# Substitutions in a nanobody designed against FlgN

Target, the FlgN protein from Desulfovibrionaceae: MAETLNLLDQALDIGHEELQYLVAGEVDEASDAAERRGFLTTKALETKESVSLDQILDKLNKLKNLQGQLTSEAKKLHASLKSDIGRVKKENVRFKGYGSVVRGASLMPNRYINKVG

Starting nanobody, numbered sequentially rather than by an antibody scheme: QVQLVESGGGLVQAGDSLRVSCAGSGFTFSTAPLGWFRQAPGKEREFVASINSNGLEIYADSVRGRFTISRDNAESMMYLQMNSLKPEDTAVYYCAASEGILDYSNILASFDYWGQGTQVTVSS

This is the structural model for those sequences.
């Protein structure tokens, strides 16, 4: 198999691993796989070689379809993470308010209830 | 300003060889993806071959093994060596250049600049 086509097959293999990482929420692993997939794809198109259009199209179309799936899963994961951050922020605001009231008793006369904290 | 000028077309017999040339000017030739297309009477323009700036050559299956694309960046020339010509190869051959990265799934639309074409006629 031509080196170009072999590199594209390796990019496909890495992209399928990337998809599994995204589905599992393993962001660091997915990011590493994405970088390797991009490197392999770029290297394939920089290879000084001759190949048929039909052969390279078969691989590139598979990569394009896989890219669509990767994008979809990445959007789902991003939305899930934004929702989790929003919940944490709301909980911290409520908790912080209660914490300030409880701790303010000993130091200052103040309605210090909200100042430092 | 951007100009692509084909030359070398003509009338040949089946089985003959012919080389067509393309002179490029008005753009950075060495970094541009380049290609050859052809159009037979009553048919749509079809992809023949392309060569990117790194030397990756892509061929239509109908010409692979018979045609060879090459580029000479120092002279701003692209070539198509056509061997074992068949009557089916009869067409106007167009030189083309792209400003960007080729999208092989939409190869015709990837090319931004076109020459006027040179006629190649292969008689049986």
């Amino acid at each position: 198999m031509a080196e170009t086509l072999n590199l594209l097959d390796q990019a496909l293999d890495i992209g399928h691993e990337e998809l599994q990482y995204l589905v599992a929420g393993e962001v660091d692993e997915a990011s590493d796989a994405a970088e390797r997939r991009g490197f392999l794809t770029t290297k394939a198109l920089e290879t000084k070689e001759s190949v048929s259009l039909d052969q390279i199209l078969d691989k590139l179309n598979k990569l394009k379809n896989l890219q669509g799936q990767l994008t979809s899963e990445a959007k789902k994961l991003h939305a899930s993470l934004k929702s989790d951050i929003g919940r944490v922020k709301k909980e911290n605001v409520r908790f912080k308010g209660y914490g300030s009231v409880v701790r303010g008793a000993s130091l200052m006369p103040n309605r210090y209830i909200n100042k430092v904290g | 300003q951007v100009q692509l000028v084909e030359s070398g077309g003509g009338l040949v017999q089946a089985g003959d060889s012919l080389r067509v040339s393309c002179a490029g000017s008005g753009f950075t030739f060495s970094t541009a993806p380049l290609g050859w297309f052809r159009q037979a009477p009553g048919k749509e323009r079809e992809f023949v071959a392309s060569i990117n700036s790194n030397g990756l050559e892509i061929y239509a299956d109908s010409v692979r093994g018979r045609f060879t694309i090459s580029r000479d960046n120092a002279e701003s020339m692209m070539y198509l060596q056509m061997n074992s010509l068949k009557p089916e190869d009869t067409a106007v051959y167009y030189c083309a250049a792209s400003e960007g990265i080729l999208d092989y799934s939409n190869i015709l639309a990837s090319f931004d600049y076109w020459g006027q074409g040179t006629q190649v006629t292969v008689s049986s």

All structures here are computed, so every effect on binding is a prediction rather than a measurement.

## CDR2 along the target's loop and strand

Relative to the starting design, Ile58 to Val with Leu108 to Arg makes the predicted interaction stronger. In CDR2, Ile58 lies against target Val51, Leu53 and Ile56, whereas the smaller valine keeps only Leu53. Position 108, in CDR3, has no lasting target contact before or after, while binder Arg64 gains a hydrogen bond to target Gln55. Neither substitution can be credited alone, and both are carried forward as the running best.

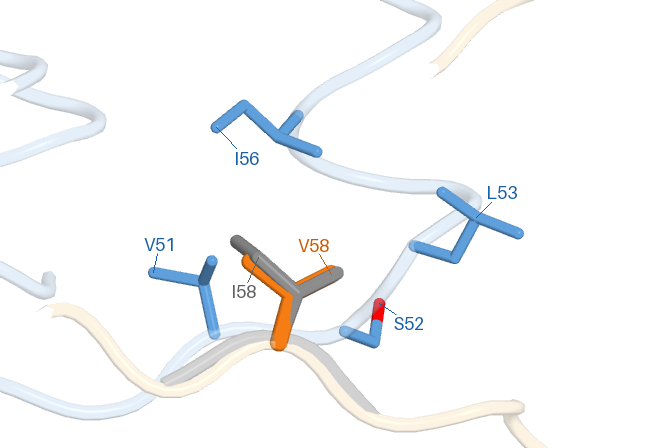
Ile58 to Val near target Val51, Ser52, Leu53 and Ile56, with the old binder laid onto the new pose, the old side chain gray, the new one orange and target residues blue. Here and below, any dashes link polar atoms that lie close in one sampled model; only those that persist from model to model count as bonds in the text.

Owing to Asn52 to Leu and Glu57 to Thr, the modeled complex weakens greatly. Asn52 hydrogen-bonds to the backbone of target Leu45, and Glu57 pairs its backbone with target Glu49 and Val51. The variant cannot be placed reliably on the target. Leucine's inability to form a side-chain hydrogen bond may contribute, but so may the threonine.

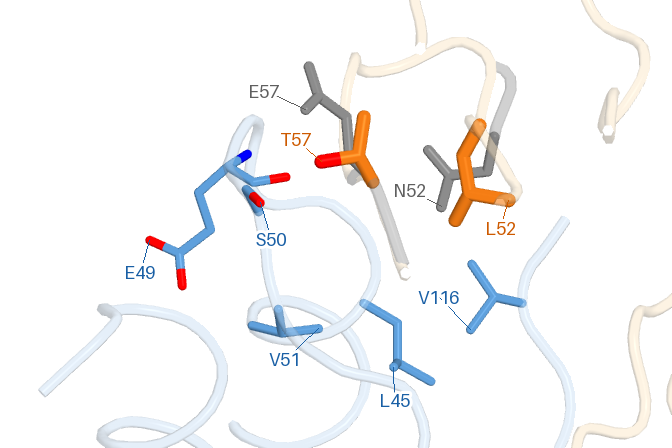
Asn52 to Leu and Glu57 to Thr, laid onto the earlier pose, with target Leu45, Glu49, Ser50, Val51 and Val116.

Gly55 to Ile likely disfavors complex formation. Glycine only grazes the target loop from Thr47 to Glu49. Isoleucine rests against target Lys48, while binder Arg64 loses its bond to target Gln55. A bulky, β-branched residue may fit this part of CDR2 poorly despite the added contact.

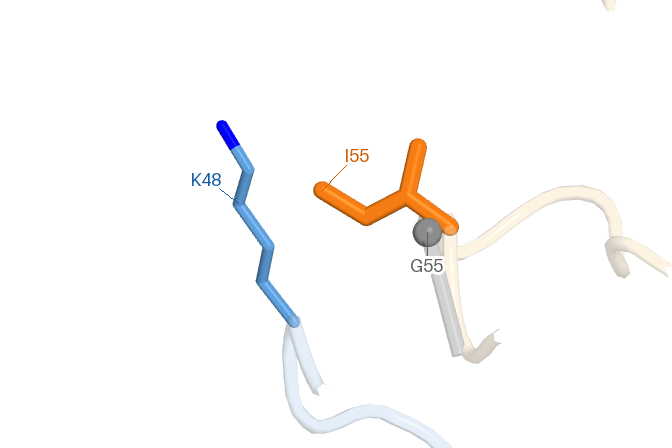
Gly55 to Ile beside target Lys48.

## CDR2 and CDR3 at the hydrophobic surface

Per the model, Leu56 to Val with Tyr104 to Met probably lowers affinity sharply. Leu56 contacts target Thr4, Leu45 and Glu49, while Tyr104 in CDR3 covers target Leu53, Ile56, Leu57 and Val116. The variant has no dependable binding arrangement, perhaps because two packing side chains shrink at once.

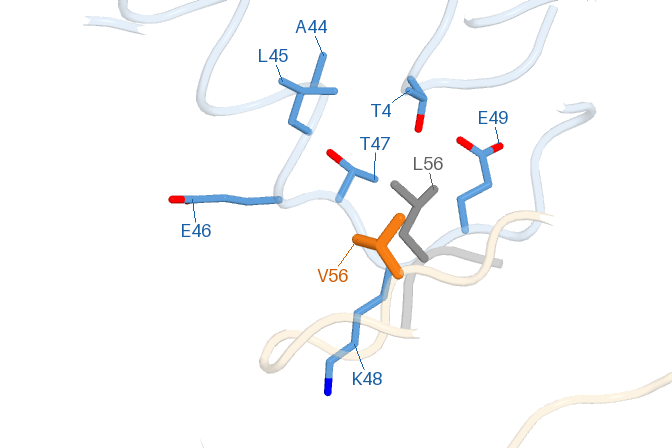
Leu56 to Val with target Thr4 and Ala44 through Glu49.

With Ser53 to Gly, the nanobody is expected to bind about as well as the running best. Serine only brushes target Gly117, and glycine makes no persistent contact, so there seems little to lose. The substitution is not kept.

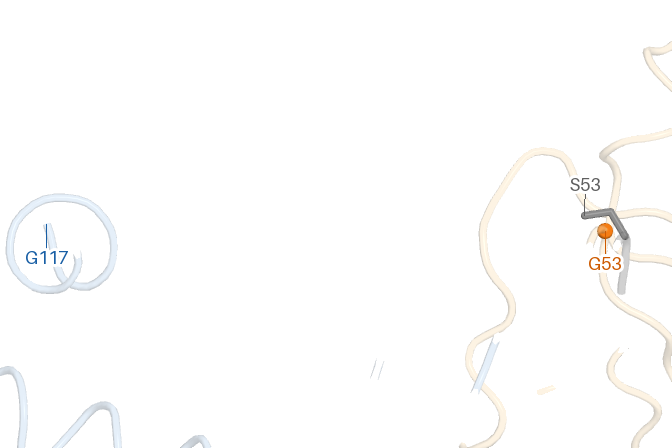
Ser53 to Gly near target Gly117.

Against the running best, Tyr59 to Ala with Leu102 to Ile is predicted to leave binding about unchanged. Alanine gives up the ring's contact with target Ser50 but keeps the backbone hydrogen bonds to target Val51 and Leu53, suggesting that the main chain matters most here. Position 102 loses only marginal contacts. Binder Val58 picks up target Ile56, and binder Arg64 releases target Gln55. Neither substitution is retained.

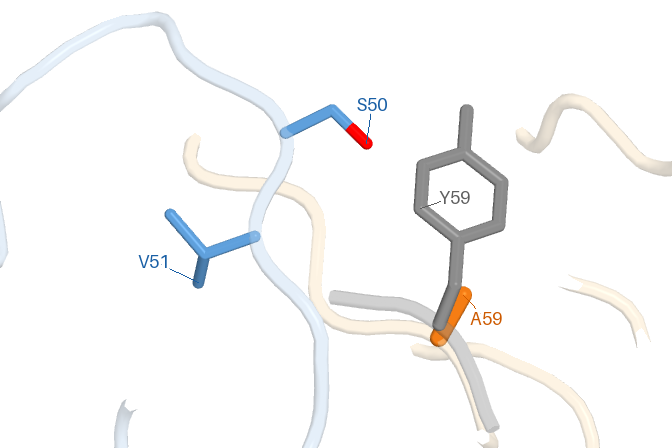
Tyr59 to Ala beside target Ser50 and Val51.

Relative to the running best, Tyr104 to Arg makes the computed interaction weaker. Tyrosine's broad hydrophobic contact gives way to glancing encounters with target Leu57 and Asn61. Binder Leu56 and Val58 gain some packing, but apparently too little to offset placing a charged group at a nonpolar surface.

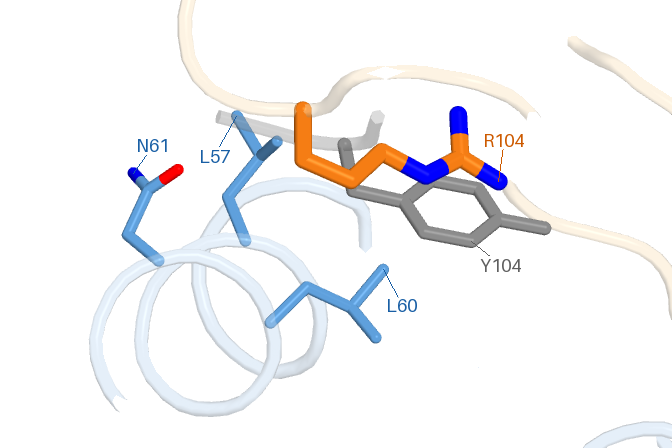
Tyr104 to Arg, with the old binder laid onto the new pose, near target Leu57, Leu60 and Asn61.

## CDR2 beside the charged loop

Owing to Glu57 to Arg, the modeled complex strengthens. Both residues contact target Ser50 and pair their backbones with target Glu49 and Val51, but binder Leu56 now adds a backbone hydrogen bond to target Thr47. With target Glu46 and Glu49 in the adjoining loop, a positive side chain plausibly suits the site better than a negative one. This variant becomes the running best.

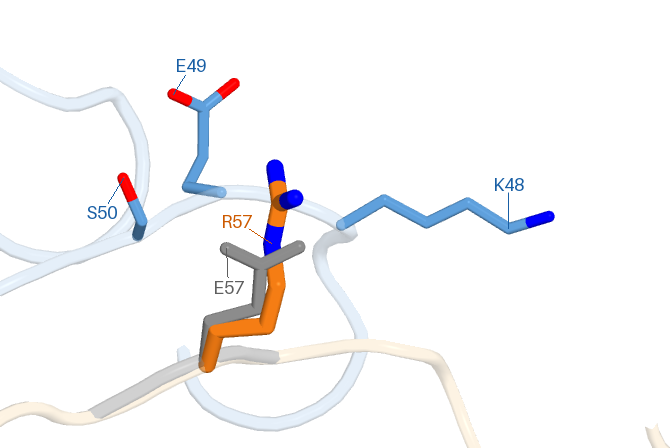
Glu57 to Arg beside target Lys48, Glu49 and Ser50.

Gly55 to Asp likely leaves complex formation essentially unaffected. Like glycine, aspartate only skims target Thr47, Lys48 and Glu49. It adopts turn conformations more readily than isoleucine does, which may explain their different outcomes. The running best keeps glycine.

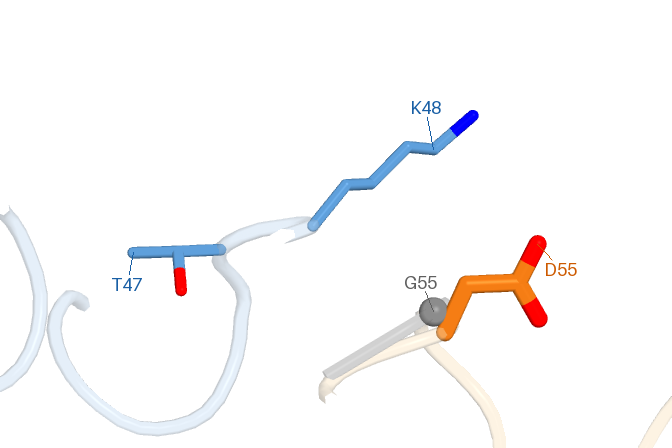
Gly55 to Asp near target Thr47 and Lys48.

Per the model, Asn52 to Leu with Gly55 to Asn probably lowers affinity greatly. Leu52 loses the hydrogen bond to the backbone of target Leu45 and hardly reaches that residue, while position 55 remains peripheral. Because the similarly shaped aspartate is tolerated at 55, the loss of Asn52 is the likelier cause.

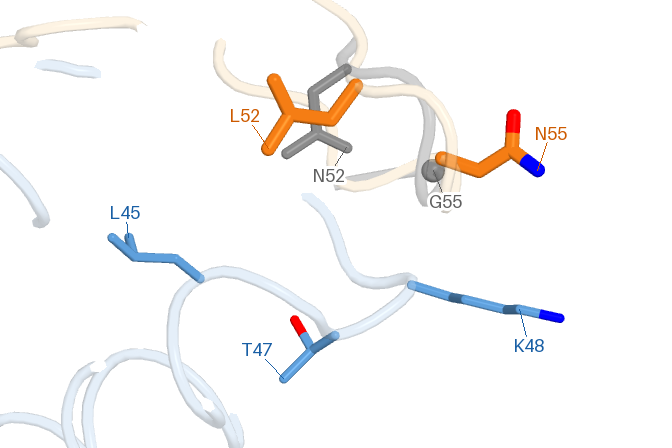
Asn52 to Leu and Gly55 to Asn with target Leu45, Thr47 and Lys48.

Gly55 to Asp with Leu56 to Glu is expected to make the nanobody bind far worse. No trustworthy pose emerges. Since Asp55 alone is neutral, suspicion falls on Glu56, alone or in combination. It replaces leucine's packing against target Thr4, Leu45 and Glu49 with a negative charge beside an already acidic loop.

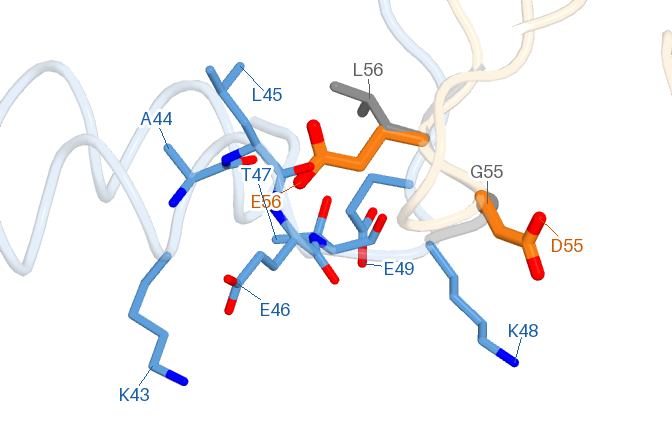
Gly55 to Asp and Leu56 to Glu, laid onto the earlier pose, with target Lys43 through Glu49.

Against the running best, Leu56 to Ser with Ser105 to His is predicted to give a much poorer binder. Ser105 scarcely meets target Leu57, whereas Leu56 is well packed, and a small polar serine is unlikely to fill its place. The variant's position on the target is uncertain, however, and the histidine may share the blame.

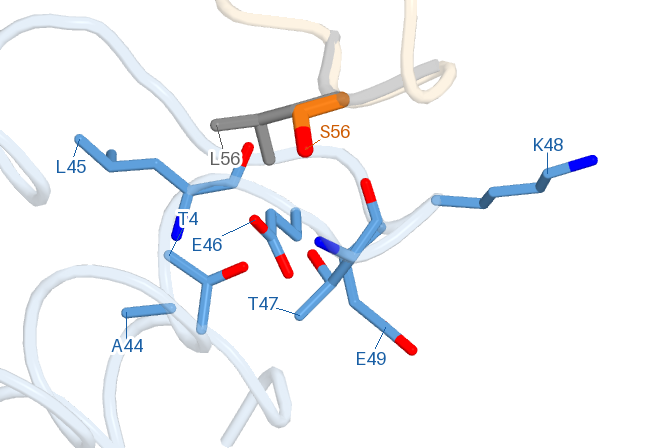
Leu56 to Ser, laid onto the earlier pose, with target Thr4 and Ala44 through Glu49.

Relative to the running best, Asn52 to Asp with Asn54 to Arg makes the predicted interaction far weaker. Before the change, Asn52 bonds to the backbone of target Leu45 and Asn54 lies against target Glu46; afterward, no reliable arrangement is found. Aspartate lacks asparagine's side-chain hydrogen-bond donor and brings negative charge toward that glutamate, although the arginine's effect cannot be separated.

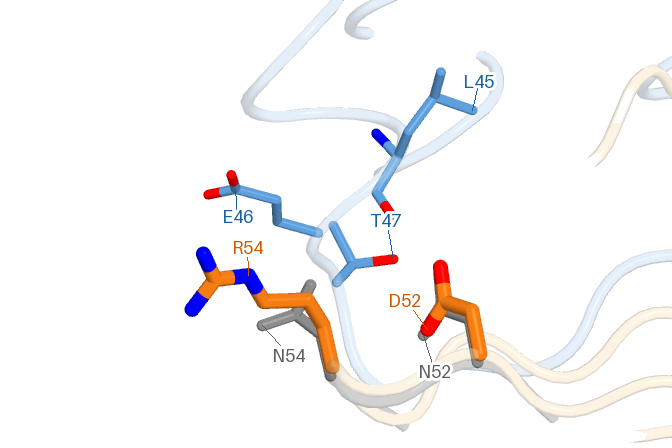
Asn52 to Asp and Asn54 to Arg near target Leu45, Glu46 and Thr47.

Owing to Asn54 to Gln and Arg57 to His, the computed complex weakens. Both positions keep their contacts, but binder Leu56 loses target Thr4 and binder Tyr104 loses target Leu57. Histidine is mostly uncharged, so the result fits a preference for positive charge at binder position 57 without proving it.

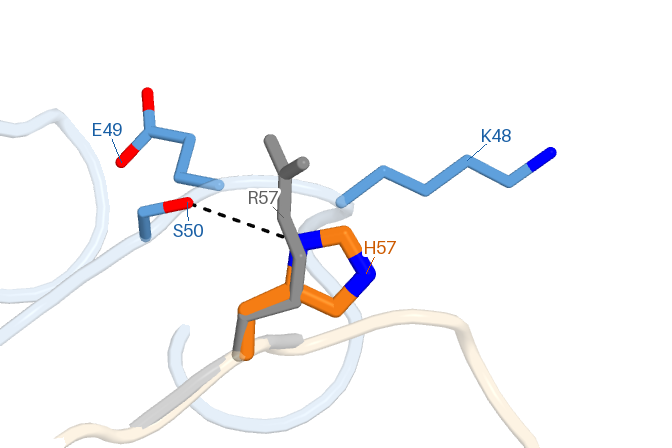
Arg57 to His beside target Lys48, Glu49 and Ser50.

## CDR3 on the helix and CDR2 on the loop

Asn54 to Tyr with Ser105 to Leu likely favors complex formation. Tyr54 keeps the contact with target Glu46 and adds a hydrogen bond to it. Leu105 reaches much farther than serine, lying along the target helix at Leu57, Leu60, Asn61 and Lys64. Binder Leu56 and Tyr104 again lose target Thr4 and Leu57, respectively, so those contacts appear dispensable. Either substitution could supply the gain, and both enter the running best.

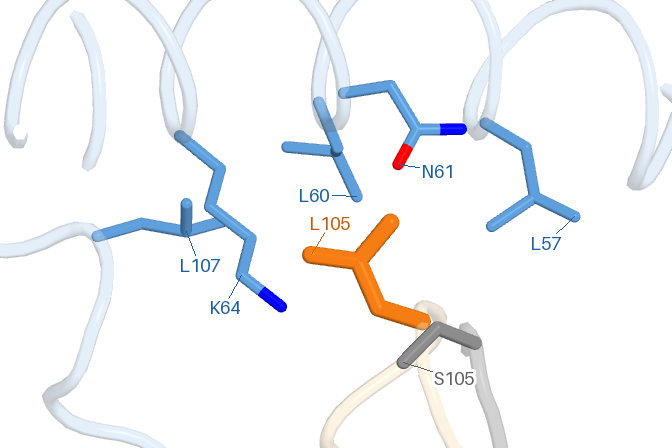
Ser105 to Leu with target Leu57, Leu60, Asn61, Lys64 and Leu107.

Per the model, Tyr104 to Leu probably has little effect on affinity. In the running best, tyrosine contacts target Leu45, Ile56 and Leu60. Leucine keeps the latter two, although binder Leu105 loses target Leu57. Set beside the arginine variant, this suggests that nonpolar bulk matters more than an aromatic ring. Tyrosine stays.

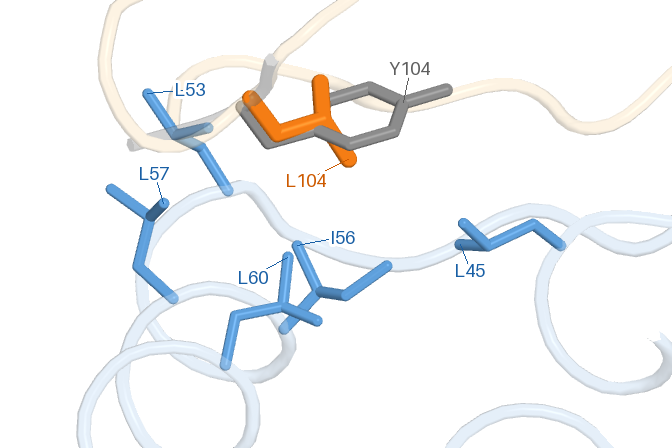
Tyr104 to Leu among target Leu45, Leu53, Ile56, Leu57 and Leu60.

With Leu56 to Tyr and Leu105 to His, the nanobody is expected to bind much worse. Tyr56 touches more of the target, including Val51 and Ile56, but lacks the backbone bond to target Thr47, and binder Tyr54 loses its bond to target Glu46. His105 hydrogen-bonds to target Asn61 but no longer contacts target Lys64. The larger ring at 56 may disturb the fit of CDR2, though either substitution could be responsible.

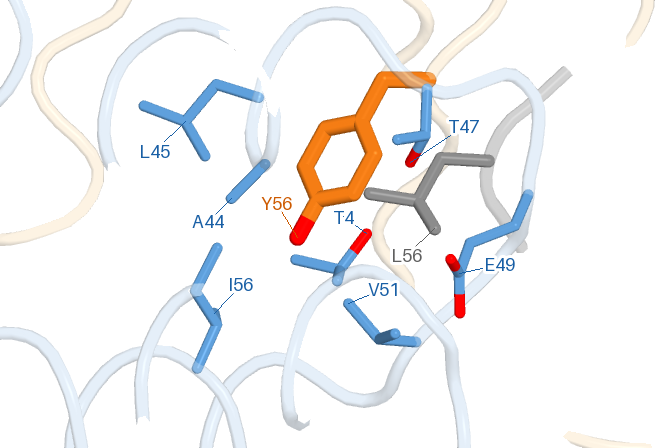
Leu56 to Tyr with target residues including Thr4, Leu45, Thr47, Glu49, Val51 and Ile56.

Against the running best, Tyr54 to Thr with Ser110 to Glu is predicted to yield a far poorer binder. Thr54 hydrogen-bonds to the backbone of target Leu45 instead of to Glu46, and the nanobody shifts. Binder Val58 gains target Val51, but binder Tyr104 and Leu105 lose target Ile56 and Asn61, respectively. Position 110 stays clear of lasting contact, so the contacts do not explain any part it plays.

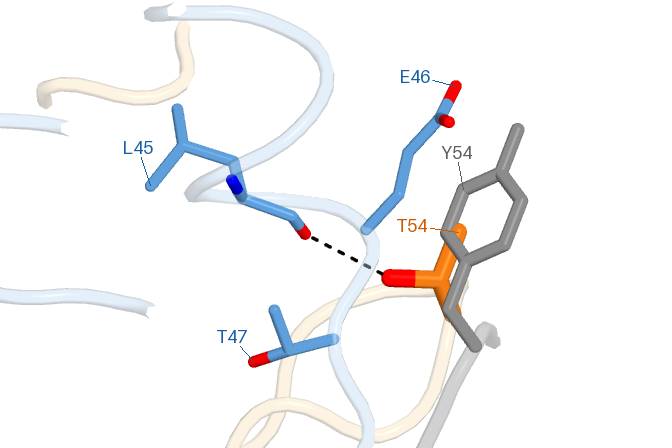
Tyr54 to Thr beside target Leu45, Glu46 and Thr47.

## The whole interface

The best design overall combines Asn54 to Tyr, Glu57 to Arg, Ile58 to Val, Ser105 to Leu and Leu108 to Arg. It is predicted to bind far better than the starting nanobody, and its interface is modeled with confidence.

Final sequence: QVQLVESGGGLVQAGDSLRVSCAGSGFTFSTAPLGWFRQAPGKEREFVASINSYGLRVYADSVRGRFTISRDNAESMMYLQMNSLKPEDTAVYYCAASEGILDYLNIRASFDYWGQGTQVTVSS

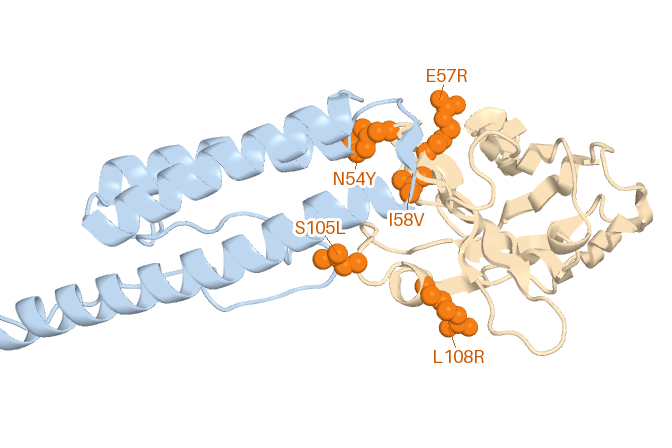
The final complex, with the target pale blue, the binder pale orange and side chains that differ from the start as orange spheres.

The predictions favor a binder whose CDR2 backbone, at positions 56, 57 and 59, pairs with the target between Thr47 and Leu53. Around this pairing they favor the amide of Asn52, a medium-sized hydrophobic leucine at 56 and a positive arginine at 57. Binder Phe47 and Val58 cover target Leu53, while framework Asp61 and Arg64 meet target Ser52. In CDR3, tyrosine or leucine at 104 suits the nonpolar face of the target helix. Leu105 on that helix and Tyr54 at target Glu46 are favored as a pair.

The predictions argue against isoleucine at binder position 55 and arginine at 104. Above all, they favor leaving Asn52 and Leu56 in place: every variant that replaces either is predicted to bind far worse, although each also carries a second substitution.